# Substitutions in a nanobody designed against Synchytrium LAMTOR5

The target was late endosomal/lysosomal adaptor and MAPK and MTOR activator 5 (LAMTOR5) from Synchytrium.

Target sequence: MSTSEQPSDAEKLLSHLMSTIPDQTGIIVASLDGSILASSGTLQDDRTVVSEALGIVKDARNLVASSSERDRMKRVTSLTKIVKVGDQLIAITADDKLLYVVNRTPQTQ

Starting nanobody, numbered sequentially along the chain: QVQLVESGGALVQPGGSLRLSCAASGFTISNAYLRWYRQAPGKEREWVAGMDARNGITSYEDSVKGRFTISRDDARNTVYLQMNSLKPEDTAVYYCNVLNDYNYWGQGTQVTVSS

Predicted starting complex, target first:
């Protein structure tokens, strides 16, 4: 017998991102502790990408804190980094709860 | 009634081929994320292949690239996994999964690759 179940919040986000980003080839939705909550495509279950993406987010947040010399800036609620590798764009975004990684291959054809 | 039903699992010799089918009823697969998973004895279920039915983009786990092909037939509302150059390591129960507004799982079909 098959089963059906309500998708998790992360699976809903994954579905939404897949439907709204037409040139995406893979997506990860992860927690900030590195746990993959949902993933697809070229990034399905790619723990290395999550580990590297978290490192980038951490470095970006540390840079901001250091440059301001203030105790802690207002909570950083959104960070976006875009890295171009050949024909691919890798968008890395984090908020205070989640990490998002999107692999895109912009269509020129 | 909503169902995903896998079929096509069999005993096959190394180097052989199989085509798995996953027939969906009660919902359509044309706007969903289609996946195949497998689970070998004593191991966790692992992702094998996926297709975004909206744009046709496919992806594969490294150990099956070039050997396995995910496809679909919208008229039959069915997902397929063509498995070529089978190895003993491919022995597992294969599960169909479809993610749309719901997360659907089939019951699985056994593939055994053995001399």
């Amino acid at each position: 017998m098959s089963t059906s179940e309500q998708p998790s919040d992360a699976e809903k986000l994954l579905s939404h991102l897949m439907s709204t980003i037409p040139d995406q080839t893979g997506i990860i939705v992860a927690s900030l502790d590195g746990s993959i909550l949902a993933s697809s495509g070229t990034l399905q279950d790619d723990r290395t990408v999550v580990s590297e993406a978290l490192g980038i987010v951490k470095d970006a947040r540390n840079l901001v804190a250091s440059s301001s010399e203030r105790d802690r800036m207002k909570r950083v609620t959104s960070l976006t980094k875009i890295v171009k590798v050949g024909d691919q764009l890798i968008a890395i975004t984090a908020d205070d709860k989640l990490l998002y990684v999107v692999n895109r291959t912009p269509q020129t054809q | 009634q909503v169902q995903l039903v896998e079929s096509g699992g069999a005993l096959v010799q190394p180097g052989g081929s199989l085509r798995l089918s996953c027939a969906a009823s009660g919902f359509t697969i044309s706007n969903a994320y289609l996946r195949w998973y497998r689970q070998a004895p004593g191991k966790e279920r692992e992702w094998v292949a996926g297709m975004d039915a909206r744009n046709g983009i496919t992806s594969y786990e490294d150990s099956v690239k070039g050997r396995f092909t995910i496809s679909r037939d919208d008229a039959r509302n069915t997902v397929y996994l063509q498995m070529n150059s089978l190895k003993p390591e491919d022995t597992a129960v294969y599960y169909c999964n479809v993610l749309n507004d719901y997360n659907y799982w089939g019951q699985g079909t056994q593939v055994t690759v053995s001399s």

All structures and outcomes here were computed, and none was tested by experiment.

## 1. L99→I

L99→I probably bound far more weakly than the starting design, which remained the incumbent. In CDR3, L99 had packed against the target's helical E11. The mutant could not be placed reliably, perhaps because isoleucine branches closer to the backbone and fits differently.

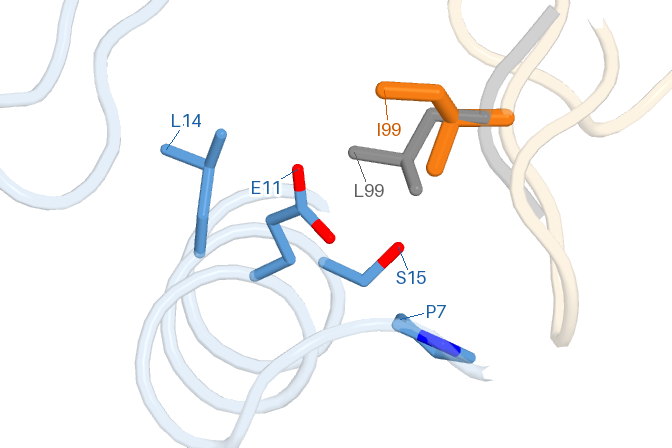
L99→I overlaid on the earlier pose near P7, E11, L14 and S15, with the old side chain gray, the new one orange and target residues blue. In every panel, a dashed line is a polar contact in that particular model; only those that persist from model to model count as bonds in the text.

## 2. D101→M

The predicted grip of the D101→M mutant neither tightened nor loosened appreciably, so D101 stayed. Both side chains at this CDR3 position only grazed the target's P7, which may be why exchanging a charge for a hydrophobic group mattered so little.

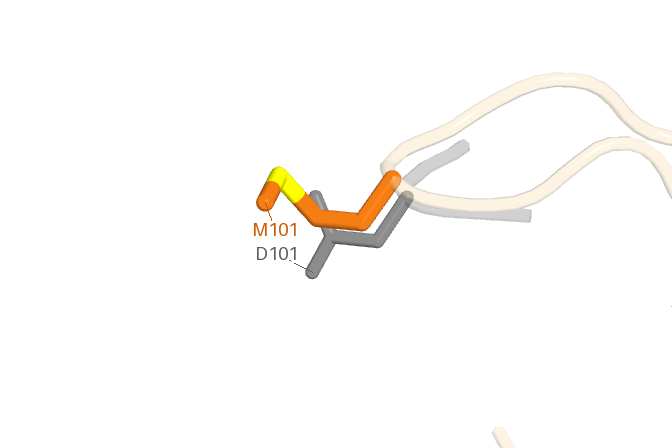
D101→M, with no target residue close enough to be drawn.

## 3. N103→S

N103→S boosted predicted binding, and the mutant became the incumbent. This CDR3 residue kept its backbone hydrogen bonding with the target's E5, but traded a hydrogen bond to E11 for packing against P7. The binder's R35, in CDR1, gained a salt bridge to E11, and L99 now reached the target's S15. The shorter serine may have freed the glutamate for a charged partner.

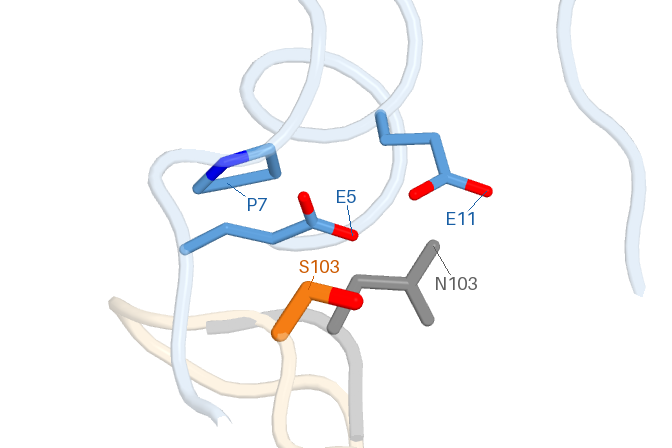
N103→S beside target residues E5, P7 and E11.

## 4. Y104→N

Y104→N was probably much looser than the incumbent and was dropped. The CDR3 tyrosine had rested against S4 in the target's N-terminal strand, and the mutant had no dependable pose. A small amide presumably could not replace the ring's broad packing surface.

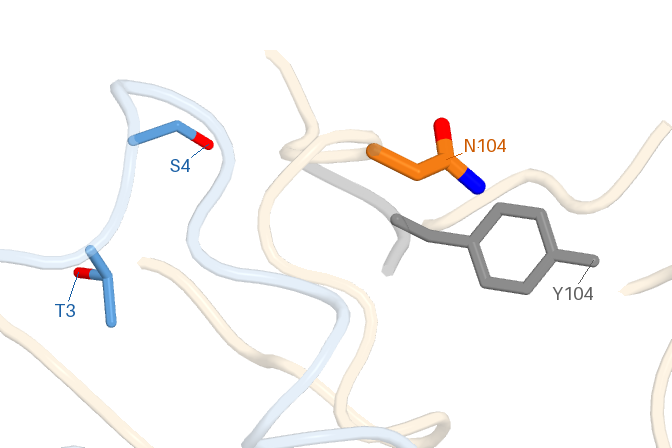
Y104→N beside target residues T3 and S4.

## 5. Y102→M

With Y102→M the modelled grip tightened, and the substitution was carried forward alongside S103. Tyrosine at this CDR3 position had only brushed the target's E5, Q6 and P7, whereas methionine packed along S4, E5 and Q6. Its flexible chain probably followed that extended segment better than a rigid ring. Elsewhere in the binder, Y33 gained a hydrogen bond to the backbone of target S39, and S103 lost its packing on P7.

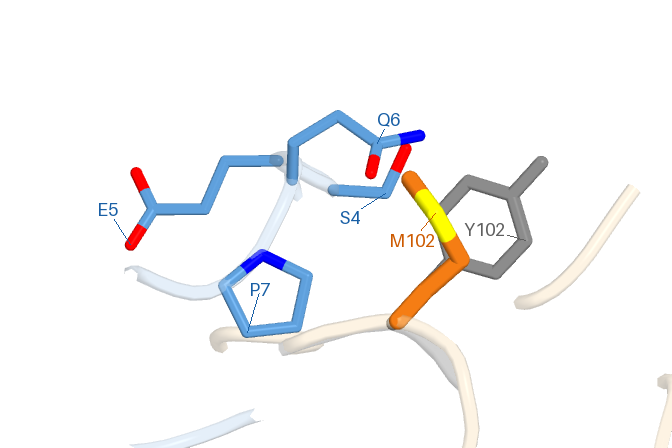
Y102→M beside target residues S4, E5, Q6 and P7.

## 6. N100→S

N100→S left predicted binding essentially unaltered and was not adopted. This CDR3 residue hydrogen-bonded to the target's S15 through its own backbone, which serine supplied just as asparagine had.

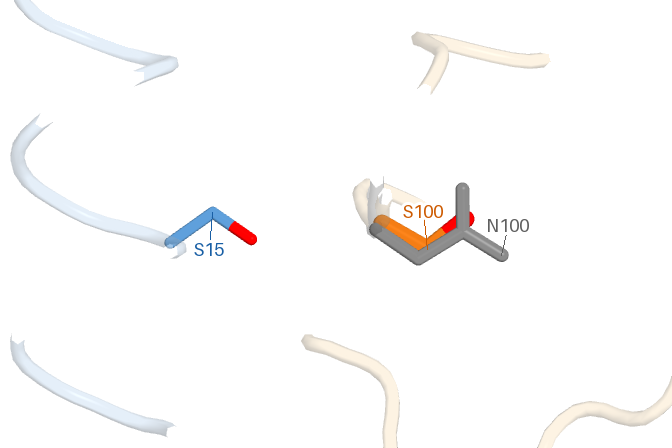
N100→S beside target residue S15.

## 7. Y104→N

Y104→N, now made alongside M102, was probably far weaker than the incumbent, so tyrosine stayed. Once again the ring that lay against the target's S4 was removed and no credible complex emerged. Methionine's packing on that same serine apparently could not compensate.

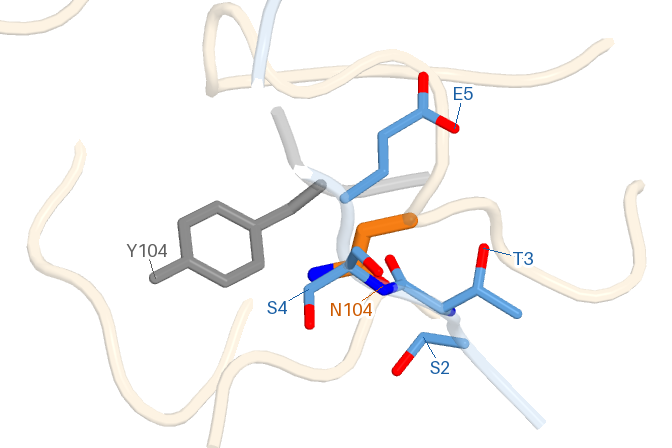
Y104→N overlaid on the earlier pose near target residues S2, T3, S4 and E5.

## 8. I57→L

The computed grip of the I57→L mutant loosened sharply, and it was set aside. Both isomers packed on the target's T25, so this CDR2 residue's own contact did not explain the drop. However, the binder's N55 lost its hydrogen bond to the Q24 backbone, S59 lost its packing on Q44, and Y33 switched its backbone partner from S39 to G41. Moving the branch point may have shifted how CDR2 sat.

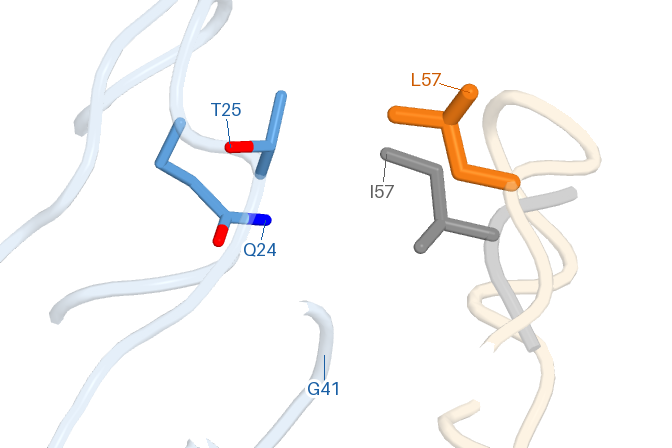
I57→L beside target residues Q24, T25 and G41.

## 9. S103→N

Restoring asparagine with S103→N reduced predicted binding, so serine was retained. Asparagine kept the backbone pairing, packed on the target's E5 and added hydrogen bonds to E5 and E11. The binder's Y33 and S59 also bonded to the G41 backbone. Against that, Y33 lost its contacts with L14 and S39, and R35 lost its salt bridge to E11. The reversal supported the idea that asparagine competed with arginine for that glutamate.

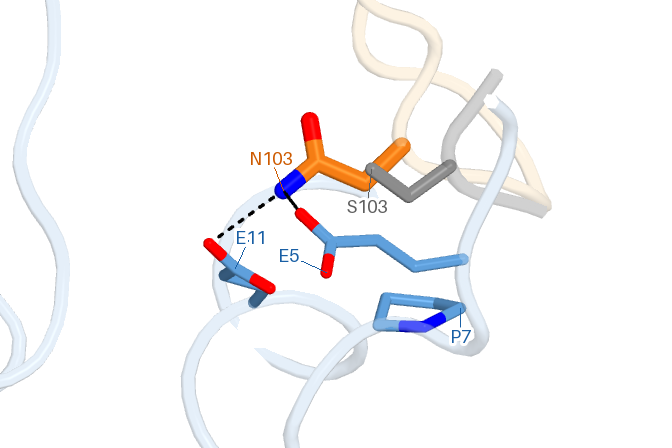
S103→N beside target residues E5, P7 and E11.

## 10. Y33→G

Y33→G was probably a much poorer binder than the incumbent and was discarded. This CDR1 tyrosine had packed against the target's L14, M18 and S40 while hydrogen-bonding to Q44 and the S39 backbone. Glycine offered no side chain for either job, and the mutant found no convincing position on the target.

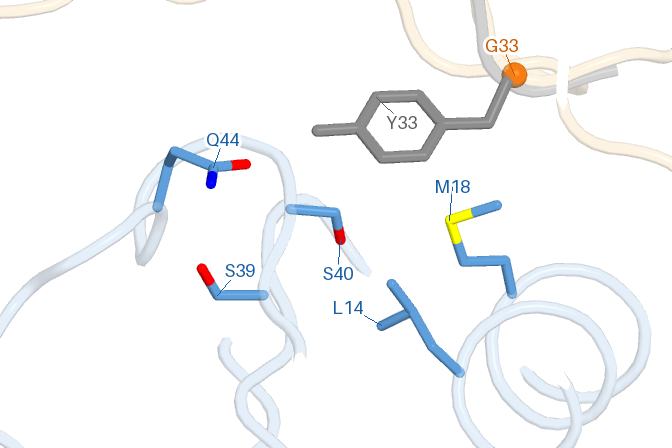
Y33→G beside target residues L14, M18, S39, S40 and Q44.

## 11. D52→I

The predicted grip slackened with D52→I, leaving the incumbent in place. The CDR2 aspartate had packed on the target's M18 and hydrogen-bonded to Q24. Isoleucine touched M18, T25 and G41 but could not make that bond. The binder's Y33 and S59 gained bonds to the G41 backbone, while Y33 let go of L14 and S39, and R54 of S19. Extra hydrophobic contact seemed a poor trade for the polar anchor.

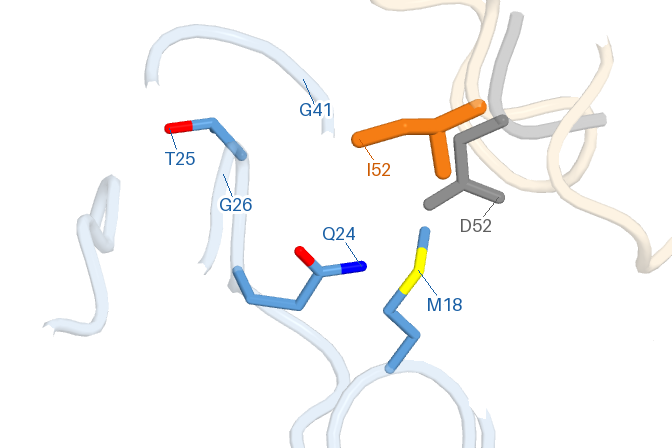
D52→I beside target residues M18, Q24, T25, G26 and G41.

## 12. D52→T

D52→T lowered computed affinity and was not kept. Threonine still packed on the target's M18 but, despite its hydroxyl, made no bond to Q24. The binder also lost S59's packing on Q44 and N100's bond to S15. Both replacements thus suggested that aspartate's carboxylate was well placed to engage Q24, although their shared β-branching might also have hurt.

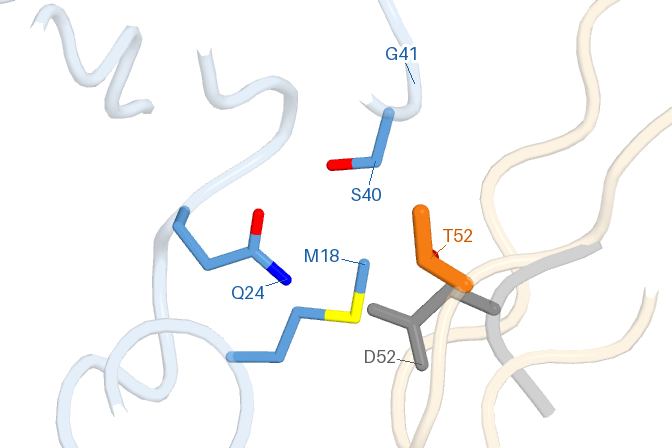
D52→T beside target residues M18, Q24, S40 and G41.

## 13. M102→H

M102→H probably held far less tightly than the incumbent, and methionine stayed. The mutant gave no trustworthy pose to compare with methionine's packing along the target's S4, E5 and Q6. Like tyrosine, histidine may have been too rigid to follow that stretch, though this did not explain why it fared so badly.

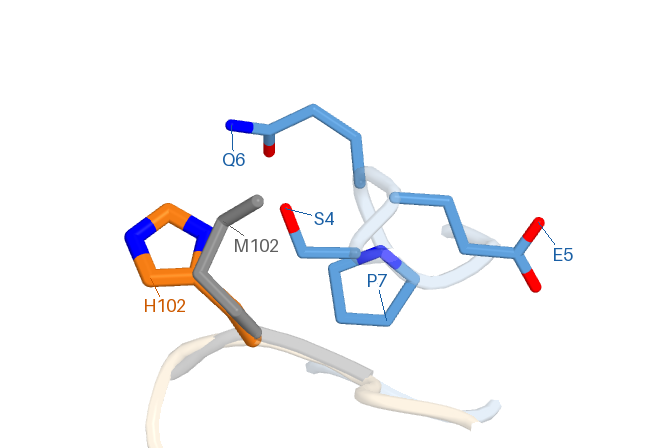
M102→H overlaid on the earlier pose near target residues S4, E5, Q6 and P7.

## 14. Y33→I

The Y33→I mutant was expected to grip much more loosely and was rejected. No reliable binding arrangement was found. Isoleucine could in principle suit the target's L14 and M18, but it lacked tyrosine's reach and the hydroxyl for bonding to S39 and Q44. Hydrophobicity alone appeared insufficient.

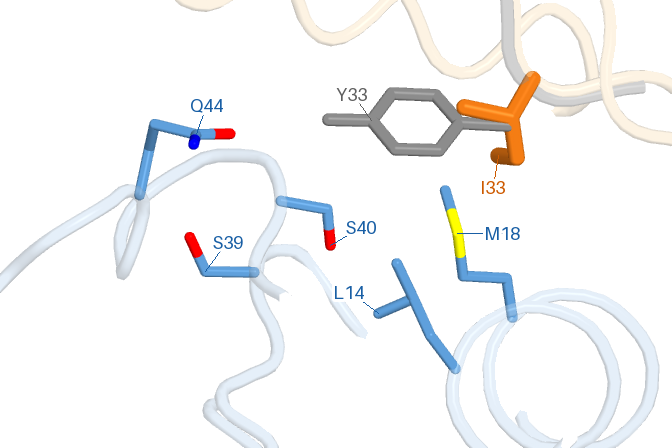
Y33→I overlaid on the earlier pose near target residues L14, M18, S39, S40 and Q44.

## 15. Y33→E

Y33→E greatly reduced predicted binding, so tyrosine remained. Of the tyrosine's contacts, glutamate kept only the packing on the target's M18, and the binder's L99 lost touch with S15. A charged group was probably unwelcome beside this hydrophobic patch. Together with glycine and isoleucine, it suggested that the site needed both a ring and a polar tip.

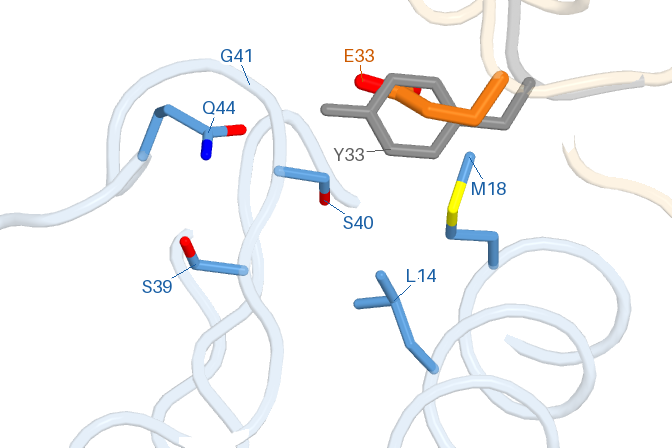
Y33→E beside target residues L14, M18, S39, S40, G41 and Q44.

## 16. L99→P

L99→P was probably far looser than the incumbent and went no further. By then leucine packed against the target's P7, E11 and S15, whereas the mutant could not be placed with confidence. Proline has less reach and constrains the backbone. As with isoleucine, bulk close to the main chain seemed a poor substitute for leucine's shape.

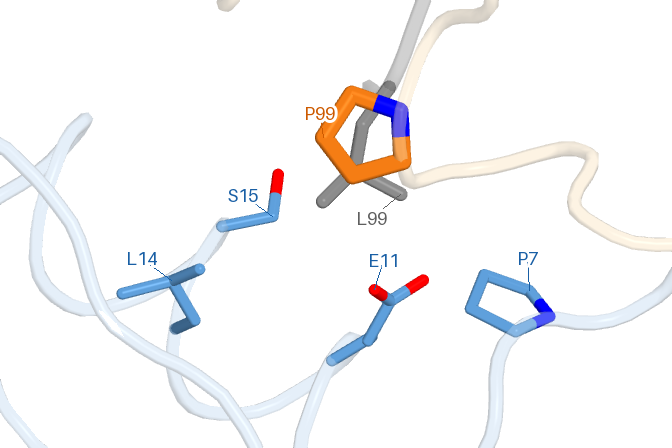
L99→P overlaid on the earlier pose near target residues P7, E11, L14 and S15.

## 17. S103→F

The modelled grip of the S103→F mutant weakened drastically, and serine was kept. Phenylalanine preserved the backbone pairing with the target's E5 and packed on E5, P7 and E11. Yet the binder's L99 lost P7, Y33 lost its S39 bond, and S59 lost its packing on Q44. The ring may have acted as a wedge, gaining local contact while unsettling the wider interface.

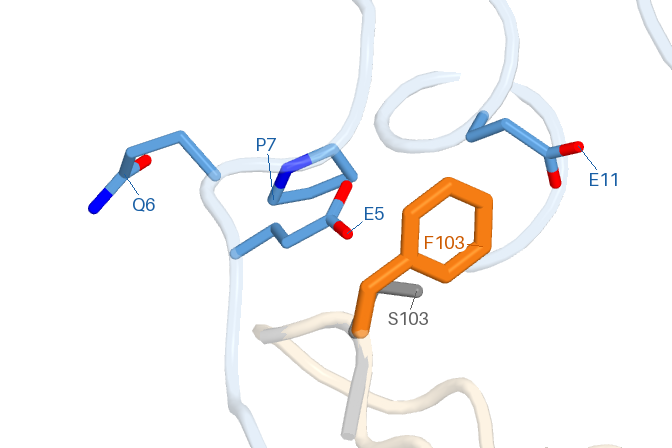
S103→F beside target residues E5, Q6, P7 and E11.

## What this target wants from a binder

The best design carried Y102→M + N103→S and was predicted to bind far better than the start, with moderate confidence in its modelled interface.

Final sequence: QVQLVESGGALVQPGGSLRLSCAASGFTISNAYLRWYRQAPGKEREWVAGMDARNGITSYEDSVKGRFTISRDDARNTVYLQMNSLKPEDTAVYYCNVLNDMSYWGQGTQVTVSS

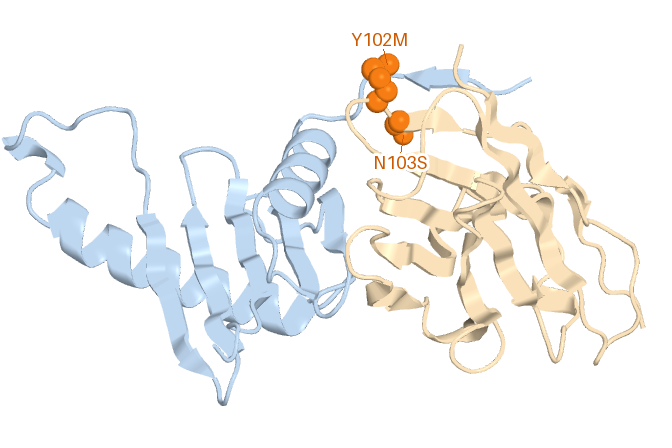
The whole final complex, with the target pale blue, the binder pale orange and the side chains that differ from the start as orange spheres.

Along the target's N-terminal segment, the predictions favored backbone pairing of the binder's S103 with E5 and of framework W105 with T3, supported by flexible methionine at 102 and tyrosine at 104. Against the helix, they favored leucine at 99 and a small serine at 103, with R35 pairing with the target's E11. Further along, they favored tyrosine at 33 to cover L14 and M18 while bonding to S39 and Q44, aspartate at 52 to engage Q24, and isoleucine at 57 against T25. Positions 100 and 101 each tolerated the one substitution tried.

The predictions argued against losing either of those tyrosines, placing a ring at 102, enlarging 103 or giving up the carboxylate at 52. Even swapping leucine and isoleucine at 57 or 99 was costly in the models, and added contacts at one residue were no advantage when contacts elsewhere gave way.